Scientist: The target is a DUF2187 domain-containing protein from Bacillota: MEKEKLHIGDQVTCSVKEDMDAPFEGVVEKVYENSALLSITQYASADRTHAMELNHKIVVSLARMKMAKKQAHQAKEA

The starting binder is a nanobody: EVQLLESGGGEVQPGGSLRLSCAASGFTVSDAWMSWYRQAPGKQREWVSTIDDDGETYYAESVKGRFTISRDNAKNTLYLQMSSLRAEDTAVYYCAKVEKPPGSNDLGGYEYWGQGTLVTVKP

Predicted complex (target, then binder):
């Protein structure tokens, strides 16, 4: 992920095996030089305790994230 | 209505291979995050593998290099190819669809599940 493409409020997909067993989604709260602070917004049920222990916040390297498909998430709302 | 039907389980020798299938209806597999989970007797259900809606694949460290998740969009079916099976792989395997409730106060962990298929790796 290039830093210039990432903005506060963007949804991203991440894999951080040190903290979360499965891939998860987060919303960007702050962008740093090589990482971002995320609010965890979707995760596998196996990671529920892990997400709670993190208080649904995690700093993730830009190399471990990609932009999530925003249209698919919005289409499921209806 | 979302329905998931697992099949392909059975008994196998250590080092053997099996391919699990999950026939899906009520949604398009390629538009969803799809996962495999497993539950050994007396243990909590554990995550095994995920394929996301971009087609990127993810694996638990315990199965990486031995299991391959895939999908056949024409058949709307998810697969788990298992090889180099070990006794610790014995479990009921579940297909799961990730549900993303937009606008919900819940922060995640919603999934639809199949009924499971048993894999037994004999000593």
């Amino acid at each position: 992920m290039e830093k210039e493409k990432l903005h506060i409020g963007d949804q991203v997909t991440c894999s951080v095996k040190e903290d979360m067993d499965a891939p998860f989604e987060g919303v960007v709260e702050k962008v740093y030089e090589n990482s971002a602070l995320l609010s965890i917004t979707q995760y596998a049920s196996a990671d529920r305790t892990h997400a709670m222990e993190l208080n649904h916040k995690i700093v993730v390297s830009l190399a471990r994230m990609k932009m999530a498909k925003k249209q698919a998430h919005q289409a499921k709302e209806a | 209505e979302v329905q998931l039907l697992e099949s392909g389980g059975g008994e196998v020798q250590p080092g053997g291979s099996l391919r699990l299938s999950c026939a899906a209806s009520g949604f398009t597999v390629s538009d969803a995050w799809m996962s495999w989970y497993r539950q050994a007797p007396g243990k909590q259900r554990e995550w095994v593998s995920t394929i996301d809606d971009d087609g990127e694949t993810y694996y638990a460290e315990s199965v990486k290099g031995r299991f391959t998740i895939s999908r056949d969009n024409a058949k709307n079916t998810l697969y788990l190819q298992m090889s180099s099976l070990r006794a610790e792989d014995t479990a009921v395997y579940y297909c799961a669809k990730v549900e993303k409730p937009p606008g919900s106060n819940d922060l995640g962990g919603y999934e639809y599940w199949g009924q499971g298929t048993l894999v037994t790796v004999k000593p």

How does it sit?

Colleague: Numbering each chain sequentially, binder Trp33, Trp47, Thr50 and Tyr58 gather around target Pro23. In the binder's CDR2 loop, Asp52, Asp54 and Glu56 pair with target Lys66, while CDR3 runs along target Gln42 to Ser45. However plausible, all structures and binding effects here are computed, not measured.

Scientist: The first trial makes binder substitutions p.Val98Trp, p.Lys100Tyr and p.Leu107Pro. Val98 rests on target Gln42, Lys100 grazes it, and Leu107 meets target His56. Where does this variant stand?

Colleague: Ahead in predicted binding, so it becomes the template, the best design so far. Trp98 spans target Gln42, Tyr43 and Ala44, Tyr100 hydrogen-bonds to target Glu25, and Pro107 touches target Thr41 and His56. Broader coverage probably helps, though no substitution is isolated.

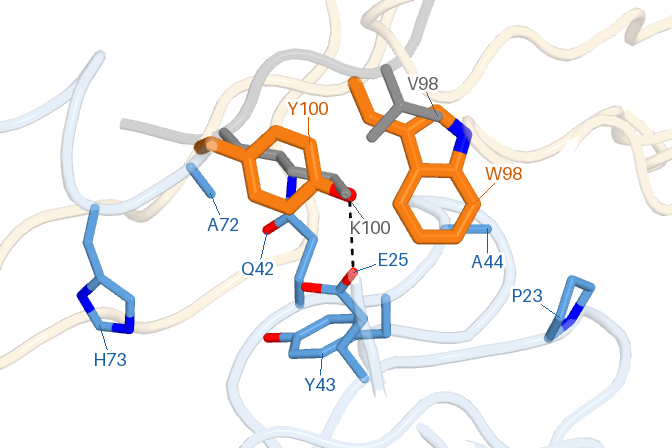
Substitutions p.Lys100Tyr and p.Val98Trp near target Glu25, Gln42 and Tyr43, with old side chains gray, new ones orange and target residues blue. Only one of the repeated predictions is pictured each time, with dashes for its possible hydrogen bonds; the text follows the consensus of the predictions, so the two can differ.

Scientist: Binder Glu56 pairs with target Lys66, and Tyr100 contacts target Glu25 and Gln42. Are p.Glu56Asp and p.Tyr100Lys harmful or helpful?

Colleague: Helpful, by prediction, and both join the template. Asp56 keeps the salt bridge, and Lys100 forms one with target Glu25. The shorter acid or the new charge pair could be responsible.

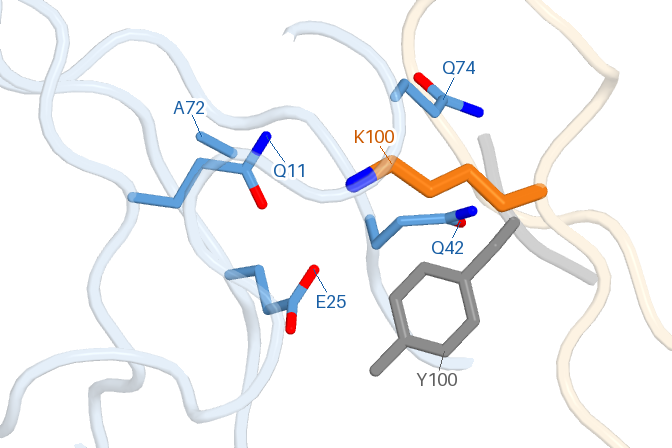
Substitution p.Tyr100Lys near target Glu25 and Gln42.

Scientist: Explain what p.Trp33Phe, p.Lys100Tyr and p.Gly109Pro do. Trp33 covers target Thr13 and Pro23 through Glu25, Lys100 pairs with that glutamate, and Gly109 hydrogen-bonds to target Tyr43, backbone to backbone.

Colleague: They impair predicted binding, so the template stays. Tyr100 hydrogen-bonds to target Glu25, but Phe33 retains only Thr13, and Pro109 has no amide hydrogen to donate. The lost packing and backbone bond may both matter.

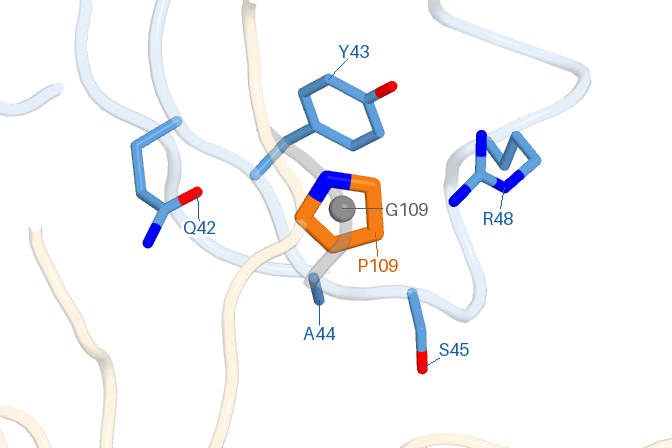
Substitution p.Gly109Pro near target Tyr43 and Ser45.

Scientist: The backbones of binder Asp53 and Tyr59 bond to target Lys69 and Lys17 respectively, and Lys100 pairs with target Glu25. Do p.Asp53Gln, p.Tyr59Glu and p.Lys100Tyr make a poorer binder?

Colleague: Yes, a poorer one in the predictions. Glu59 keeps its backbone bond and Tyr100 trades the salt bridge for a hydrogen bond. Gln53 leaves target Lys69 and only brushes Ala72, a plausible cost.

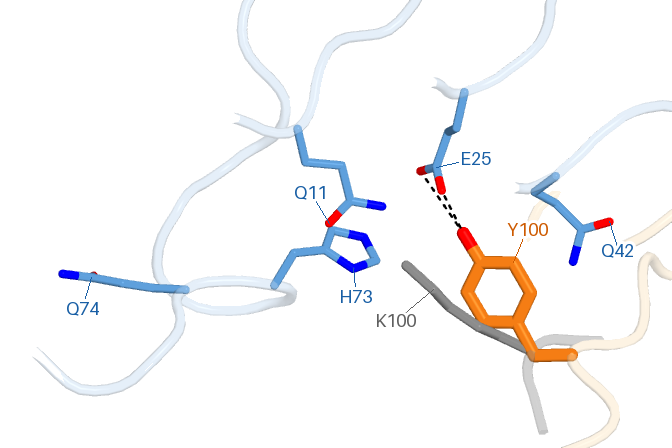
Substitution p.Lys100Tyr near target Glu25 and Gln42.

Scientist: Binder Tyr58 lies against target Ser15 and Pro23, and Trp98 against target Gln42 through Ala44. Where do p.Tyr58Met and p.Trp98Phe leave us?

Colleague: Far behind the template in predicted binding, with no reliable placement on the target. Large aromatic surfaces may be needed at one or both sites.

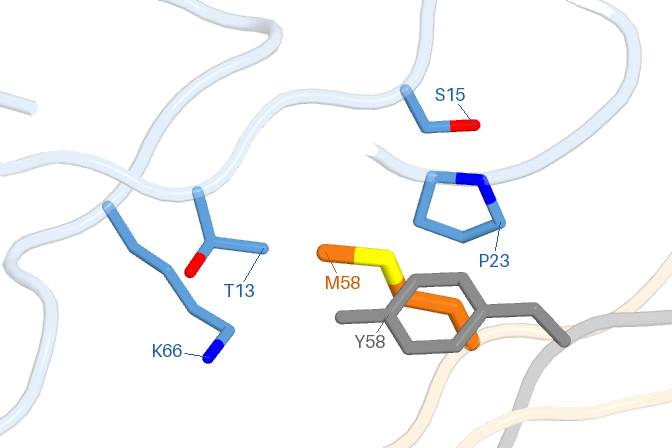
Substitution p.Tyr58Met near target Ser15 and Pro23.

Scientist: Do p.Asp56Glu, p.Pro102Gly and p.Gly109Tyr harm or help? Asp56 pairs with target Lys66, Pro102 has no lasting partner, and Gly109 bonds to target Tyr43.

Colleague: They harm the modelled complex. Glu56 keeps the bridge and Gly102 stays unengaged. Tyr109 lies against target Gln42 through Ala44 without the backbone bond, suggesting that packing may not replace it.

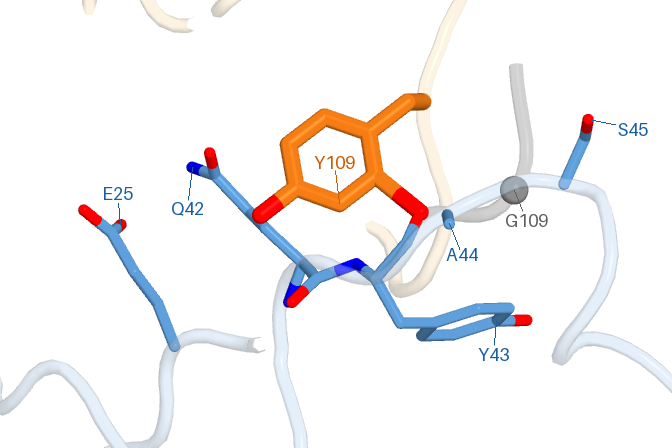
Substitution p.Gly109Tyr near target Gln42, Tyr43 and Ala44.

Scientist: What do p.Asp56Glu, p.Tyr59Ile and p.Glu111Gly do to binding? The old residues bond to target Lys66, Lys17 and Ser45 respectively.

Colleague: They are predicted to impair it greatly, and no convincing pose emerges. Glycine removes the carboxylate holding both the backbone and side chain of target Ser45, a possible cause, though the other substitutions may contribute.

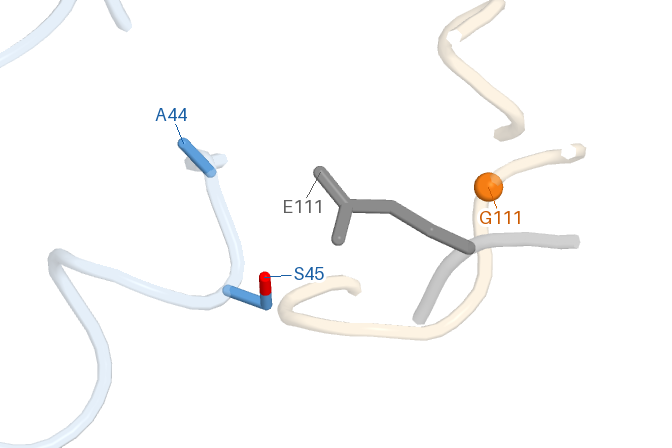
Substitution p.Glu111Gly near target Ala44 and Ser45.

Scientist: The backbones of binder Tyr59 and Glu99 bond to target Lys17 and Gln42 respectively, and Lys100 pairs with target Glu25. Do p.Tyr59Glu, p.Glu99Tyr and p.Lys100Tyr give a poorer binder?

Colleague: No, a better one by prediction, and the new template. Glu59 keeps its bond, Tyr99 grazes target Gln42 and Glu77, and Tyr100 rests on that glutamine. Binder Lys97 now pairs with target Glu77, and binder Lys64 no longer sits close to the like charge of target Lys17. Better charge matching may explain the gain.

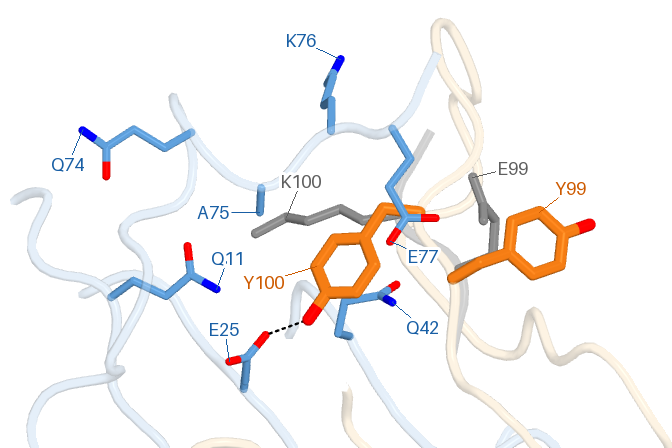
Substitutions p.Lys100Tyr and p.Glu99Tyr near target Glu25, Gln42 and Glu77.

Scientist: Binder Thr50 and Tyr58 touch target Pro23, and Asp52 pairs with target Lys66. Where does a variant with p.Thr50His, p.Asp52Lys and p.Tyr58Pro stand?

Colleague: Far behind in predicted binding, without a trustworthy pose. Lys52 would probably repel the target lysine, while proline removes an aromatic face and histidine may crowd the site.

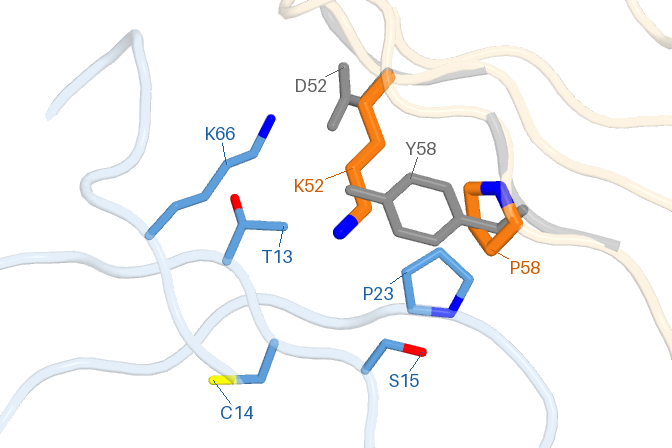
Substitutions p.Tyr58Pro and p.Asp52Lys, overlaid on the earlier pose, near target Ser15, Pro23 and Lys66.

Scientist: Are p.Asp54Gln, p.Lys97Tyr and p.Tyr100Val harmful or helpful? Asp54 pairs with target Lys66, Lys97 with target Glu77, and Tyr100 leans on target Gln42.

Colleague: Very harmful, as modelled. Gln54 and Val100 find bonds to the target backbone at Met67 and His73, but Tyr97 hardly engages. Both salt bridges vanish and binder Asp53 nears the like-charged target Glu25, so the cost is probably electrostatic in part.

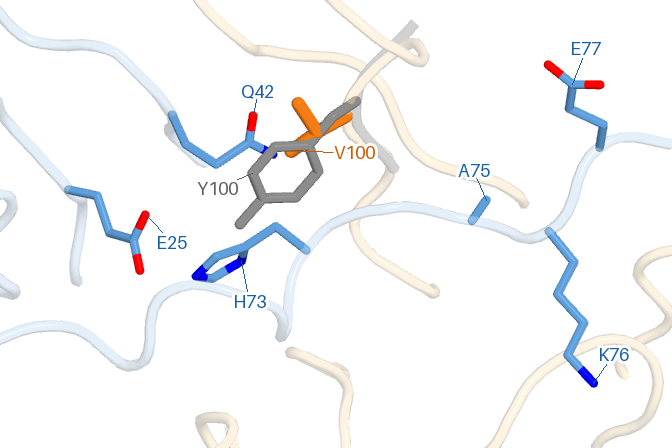
Substitution p.Tyr100Val near target Gln42 and His73.

Scientist: Explain the effect of p.Tyr99Trp and p.Gly109Glu. Tyr99 skims target Gln42 and Glu77, while the Gly109 backbone now bonds to target Tyr43 and Arg48.

Colleague: They sharply impair predicted binding. Trp99 meets target Ala75 and Glu109 gains a salt bridge to target Arg48, but the glycine's bonds go, as do those from binder Asp106 to target Tyr43 and Arg48. The loop seems to rearrange at a cost its new bonds cannot repay.

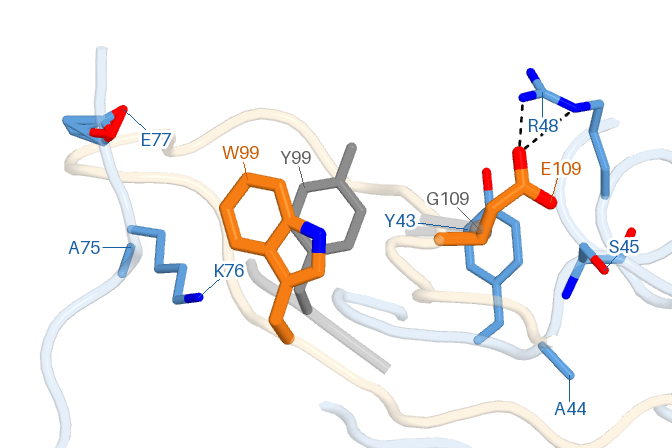
Substitutions p.Gly109Glu and p.Tyr99Trp near target Tyr43, Arg48 and Ala75.

Scientist: Binder Tyr100 touches target Gln42, Gly103 has no regular partner, and Gly109 holds target Tyr43 and Arg48. With p.Tyr100Asp, p.Gly103Leu and p.Gly109Leu, is binding poorer?

Colleague: Yes, it is expected to be much poorer. Asp100 pairs with target Lys70, but Leu103 scarcely reaches the target and Leu109 disengages. Losing the glycine's bonds, along with the bridge from binder Lys97 to target Glu77, probably outweighs the new pair.

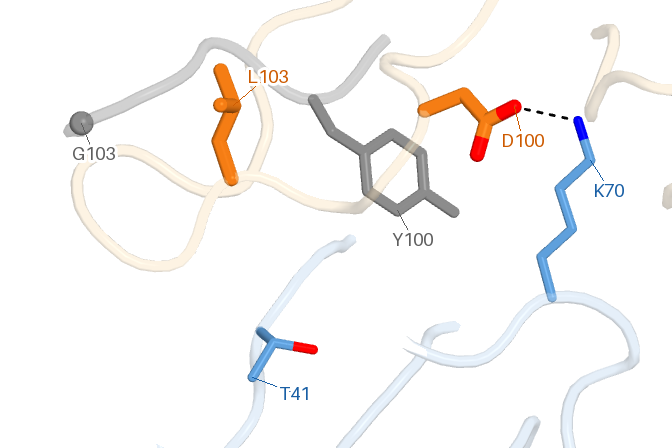
Substitutions p.Tyr100Asp and p.Gly103Leu near target Thr41 and Lys70, with the old binder overlaid on the new pose.

Scientist: Binder Lys97 pairs with target Glu77, and the Gly108 backbone bonds to target Arg48. How do p.Lys97Arg and p.Gly108Leu compare with the template?

Colleague: They fall far behind in the predictions. Arg97 preserves the bridge, and Leu108 presses against target Tyr43, Ser45 and Arg48. However, the glycine's bond and bonds from binder Tyr37 and Asp106 disappear, suggesting that bulk here disrupts the surrounding polar contacts.

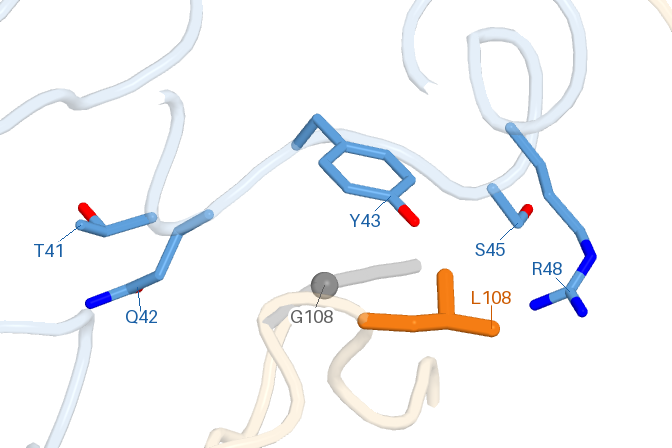
Substitution p.Gly108Leu near target Tyr43, Ser45 and Arg48.

Scientist: Do p.Lys97Asn, p.Trp98Phe and p.Gly109His help or harm? Lys97 pairs with target Glu77, Trp98 covers target Gln42 through Ala44, and Gly109 holds target Tyr43 and Arg48.

Colleague: The predicted harm is large, and the binder's placement becomes uncertain. Removing a charge, shrinking a ring and replacing a glycine could each undermine CDR3.

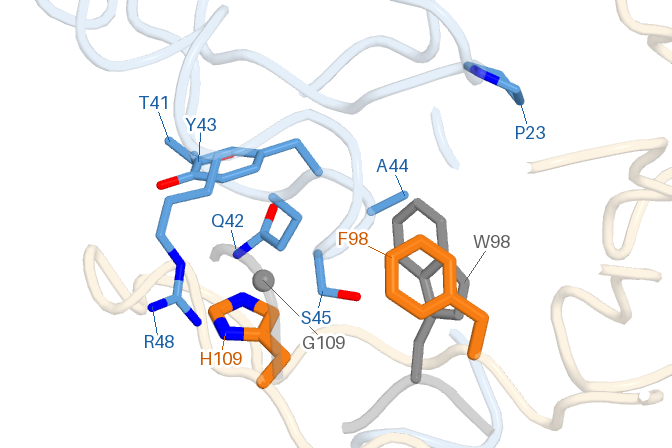
Substitutions p.Trp98Phe and p.Gly109His near target Gln42, Tyr43 and Arg48.

Scientist: Binder Asp31 makes no consistent contact, and Tyr99 only brushes target Gln42 and Glu77. What do p.Asp31Gly and p.Tyr99Ala do?

Colleague: They impair computed binding. Gly31 stays unengaged, Ala99 still grazes target Gln42, and binder Asp54 even gains a bridge to target Lys69. The contacts do not explain this result.

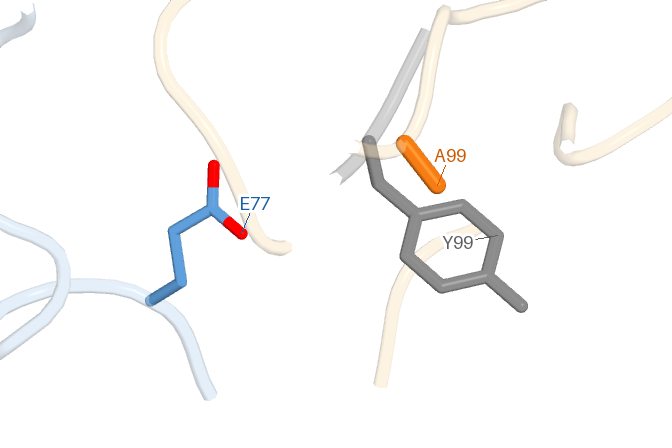
Substitution p.Tyr99Ala near target Glu77.

Scientist: Binder Tyr58 covers target Ser15 and Pro23, Tyr100 rests on target Gln42, and Tyr99 skims it. Do p.Tyr58Phe, p.Tyr99Asn and p.Tyr100Gln make a weaker binder?

Colleague: Yes, weaker as modelled. Phe58 keeps its packing, but Asn99 and Gln100 make only glancing contact, and binder Lys97 loses target Glu77. That points tentatively to the CDR3 substitutions.

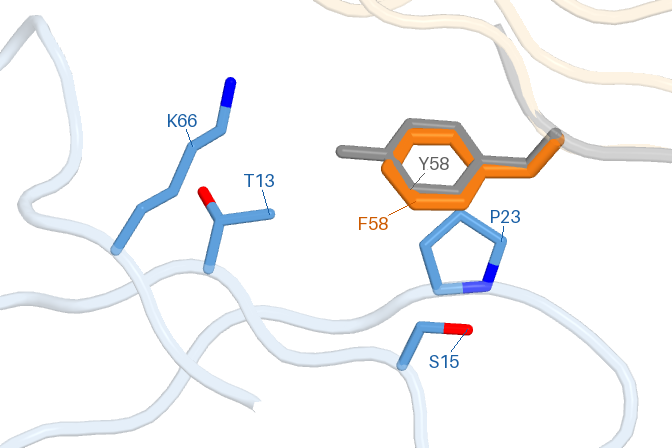
Substitution p.Tyr58Phe near target Ser15 and Pro23.

Scientist: Where do p.Asp56Gln, p.Tyr58Glu and p.Pro102Met place the design? Asp56 pairs with target Lys66, Tyr58 covers target Ser15 and Pro23, and Pro102 now grazes target Glu77.

Colleague: Far behind in predicted binding, with no dependable pose. Neutralizing a partner of the lysine and putting a charge against the target's nonpolar proline are both plausible costs.

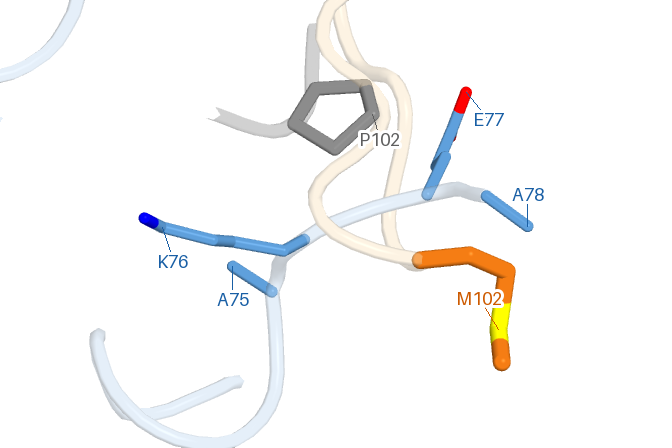
Substitution p.Pro102Met, overlaid on the earlier pose, near target Lys76 and Glu77.

Scientist: Are p.Asp53Leu, p.Trp98Val and p.Gly109Pro helpful or harmful? Asp53 touches target Lys69, Trp98 spans target Gln42 through Ala44, and Gly109 bonds to target Tyr43 and Arg48.

Colleague: Very harmful, by prediction. The binder shifts, with Leu53 against target Lys70 through Ala72, Val98 bonding to the backbone of target Ser45, and Pro109 out of contact. The new contacts apparently cannot replace the lost CDR3 arrangement.

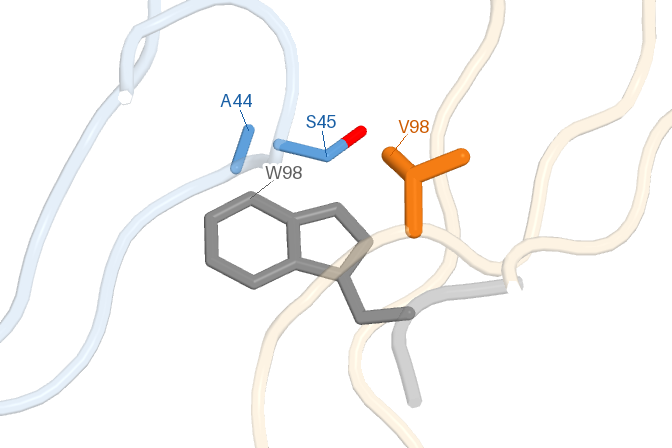
Substitution p.Trp98Val near target Ala44 and Ser45, with the old binder overlaid on the new pose.

Scientist: Explain what p.Trp33Ile, p.Trp98Val and p.Gly109Pro do. Trp33 covers target Thr13, Pro23 and Glu25, while Trp98 and Gly109 hold the stretch around target Tyr43.

Colleague: They severely impair predicted binding, leaving no credible pose. Small branched side chains probably cannot fill in for the broad rings, and proline would again disrupt backbone bonding.

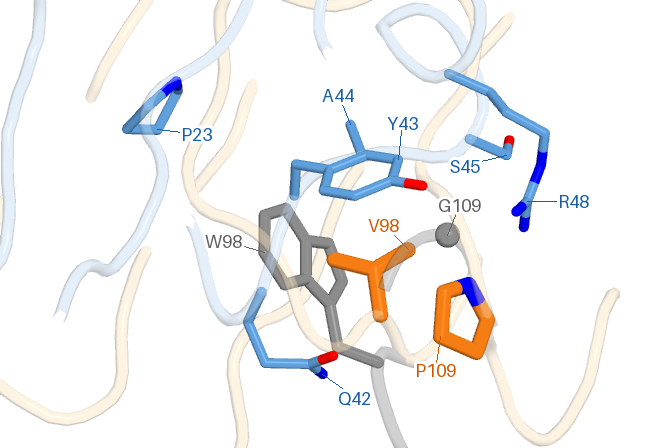
Substitutions p.Gly109Pro and p.Trp98Val, overlaid on the earlier pose, near target Gln42, Tyr43 and Arg48.

Scientist: Which design ranks best overall?

Colleague: The template from the eighth trial, far ahead of the start in predicted binding and with a confidently modelled interface. It carries p.Glu56Asp, p.Tyr59Glu, p.Val98Trp, p.Glu99Tyr, p.Lys100Tyr and p.Leu107Pro.

Its sequence is: EVQLLESGGGEVQPGGSLRLSCAASGFTVSDAWMSWYRQAPGKQREWVSTIDDDGDTYEAESVKGRFTISRDNAKNTLYLQMSSLRAEDTAVYYCAKWYYPPGSNDPGGYEYWGQGTLVTVKP

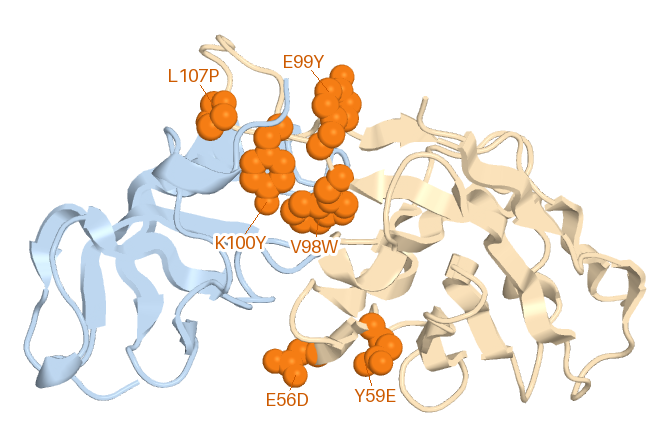
The whole final complex, with the target pale blue, the binder pale orange and side chains that differ from the start as orange spheres.

Scientist: So what does this target want from a binder?

Colleague: The predictions favor broad aromatic faces, with binder Trp33, Trp47 and Tyr58 around target Pro23 and binder Trp98 across target Gln42 through Ala44. They also favor matched charges: binder Asp52, Asp54 and Asp56 at target Lys66, binder Lys97 at target Glu77, and binder Asp106 at target Arg48. Binder Gly108 and Gly109 appear to let the backbone bond closely around target Tyr43 and Arg48, while binder Glu111 and Tyr37 hold target Ser45. Binder position 100 is less settled, since both lysine and tyrosine appear in improved variants.

Because the substitutions come in groups, individual roles remain inferences. Still, the predictions argue against shrinking the tryptophans, removing the ring at 58, neutralizing or reversing the charges facing target Lys66 and Glu77, or adding side chains at 108 and 109, even ones that offer new contacts.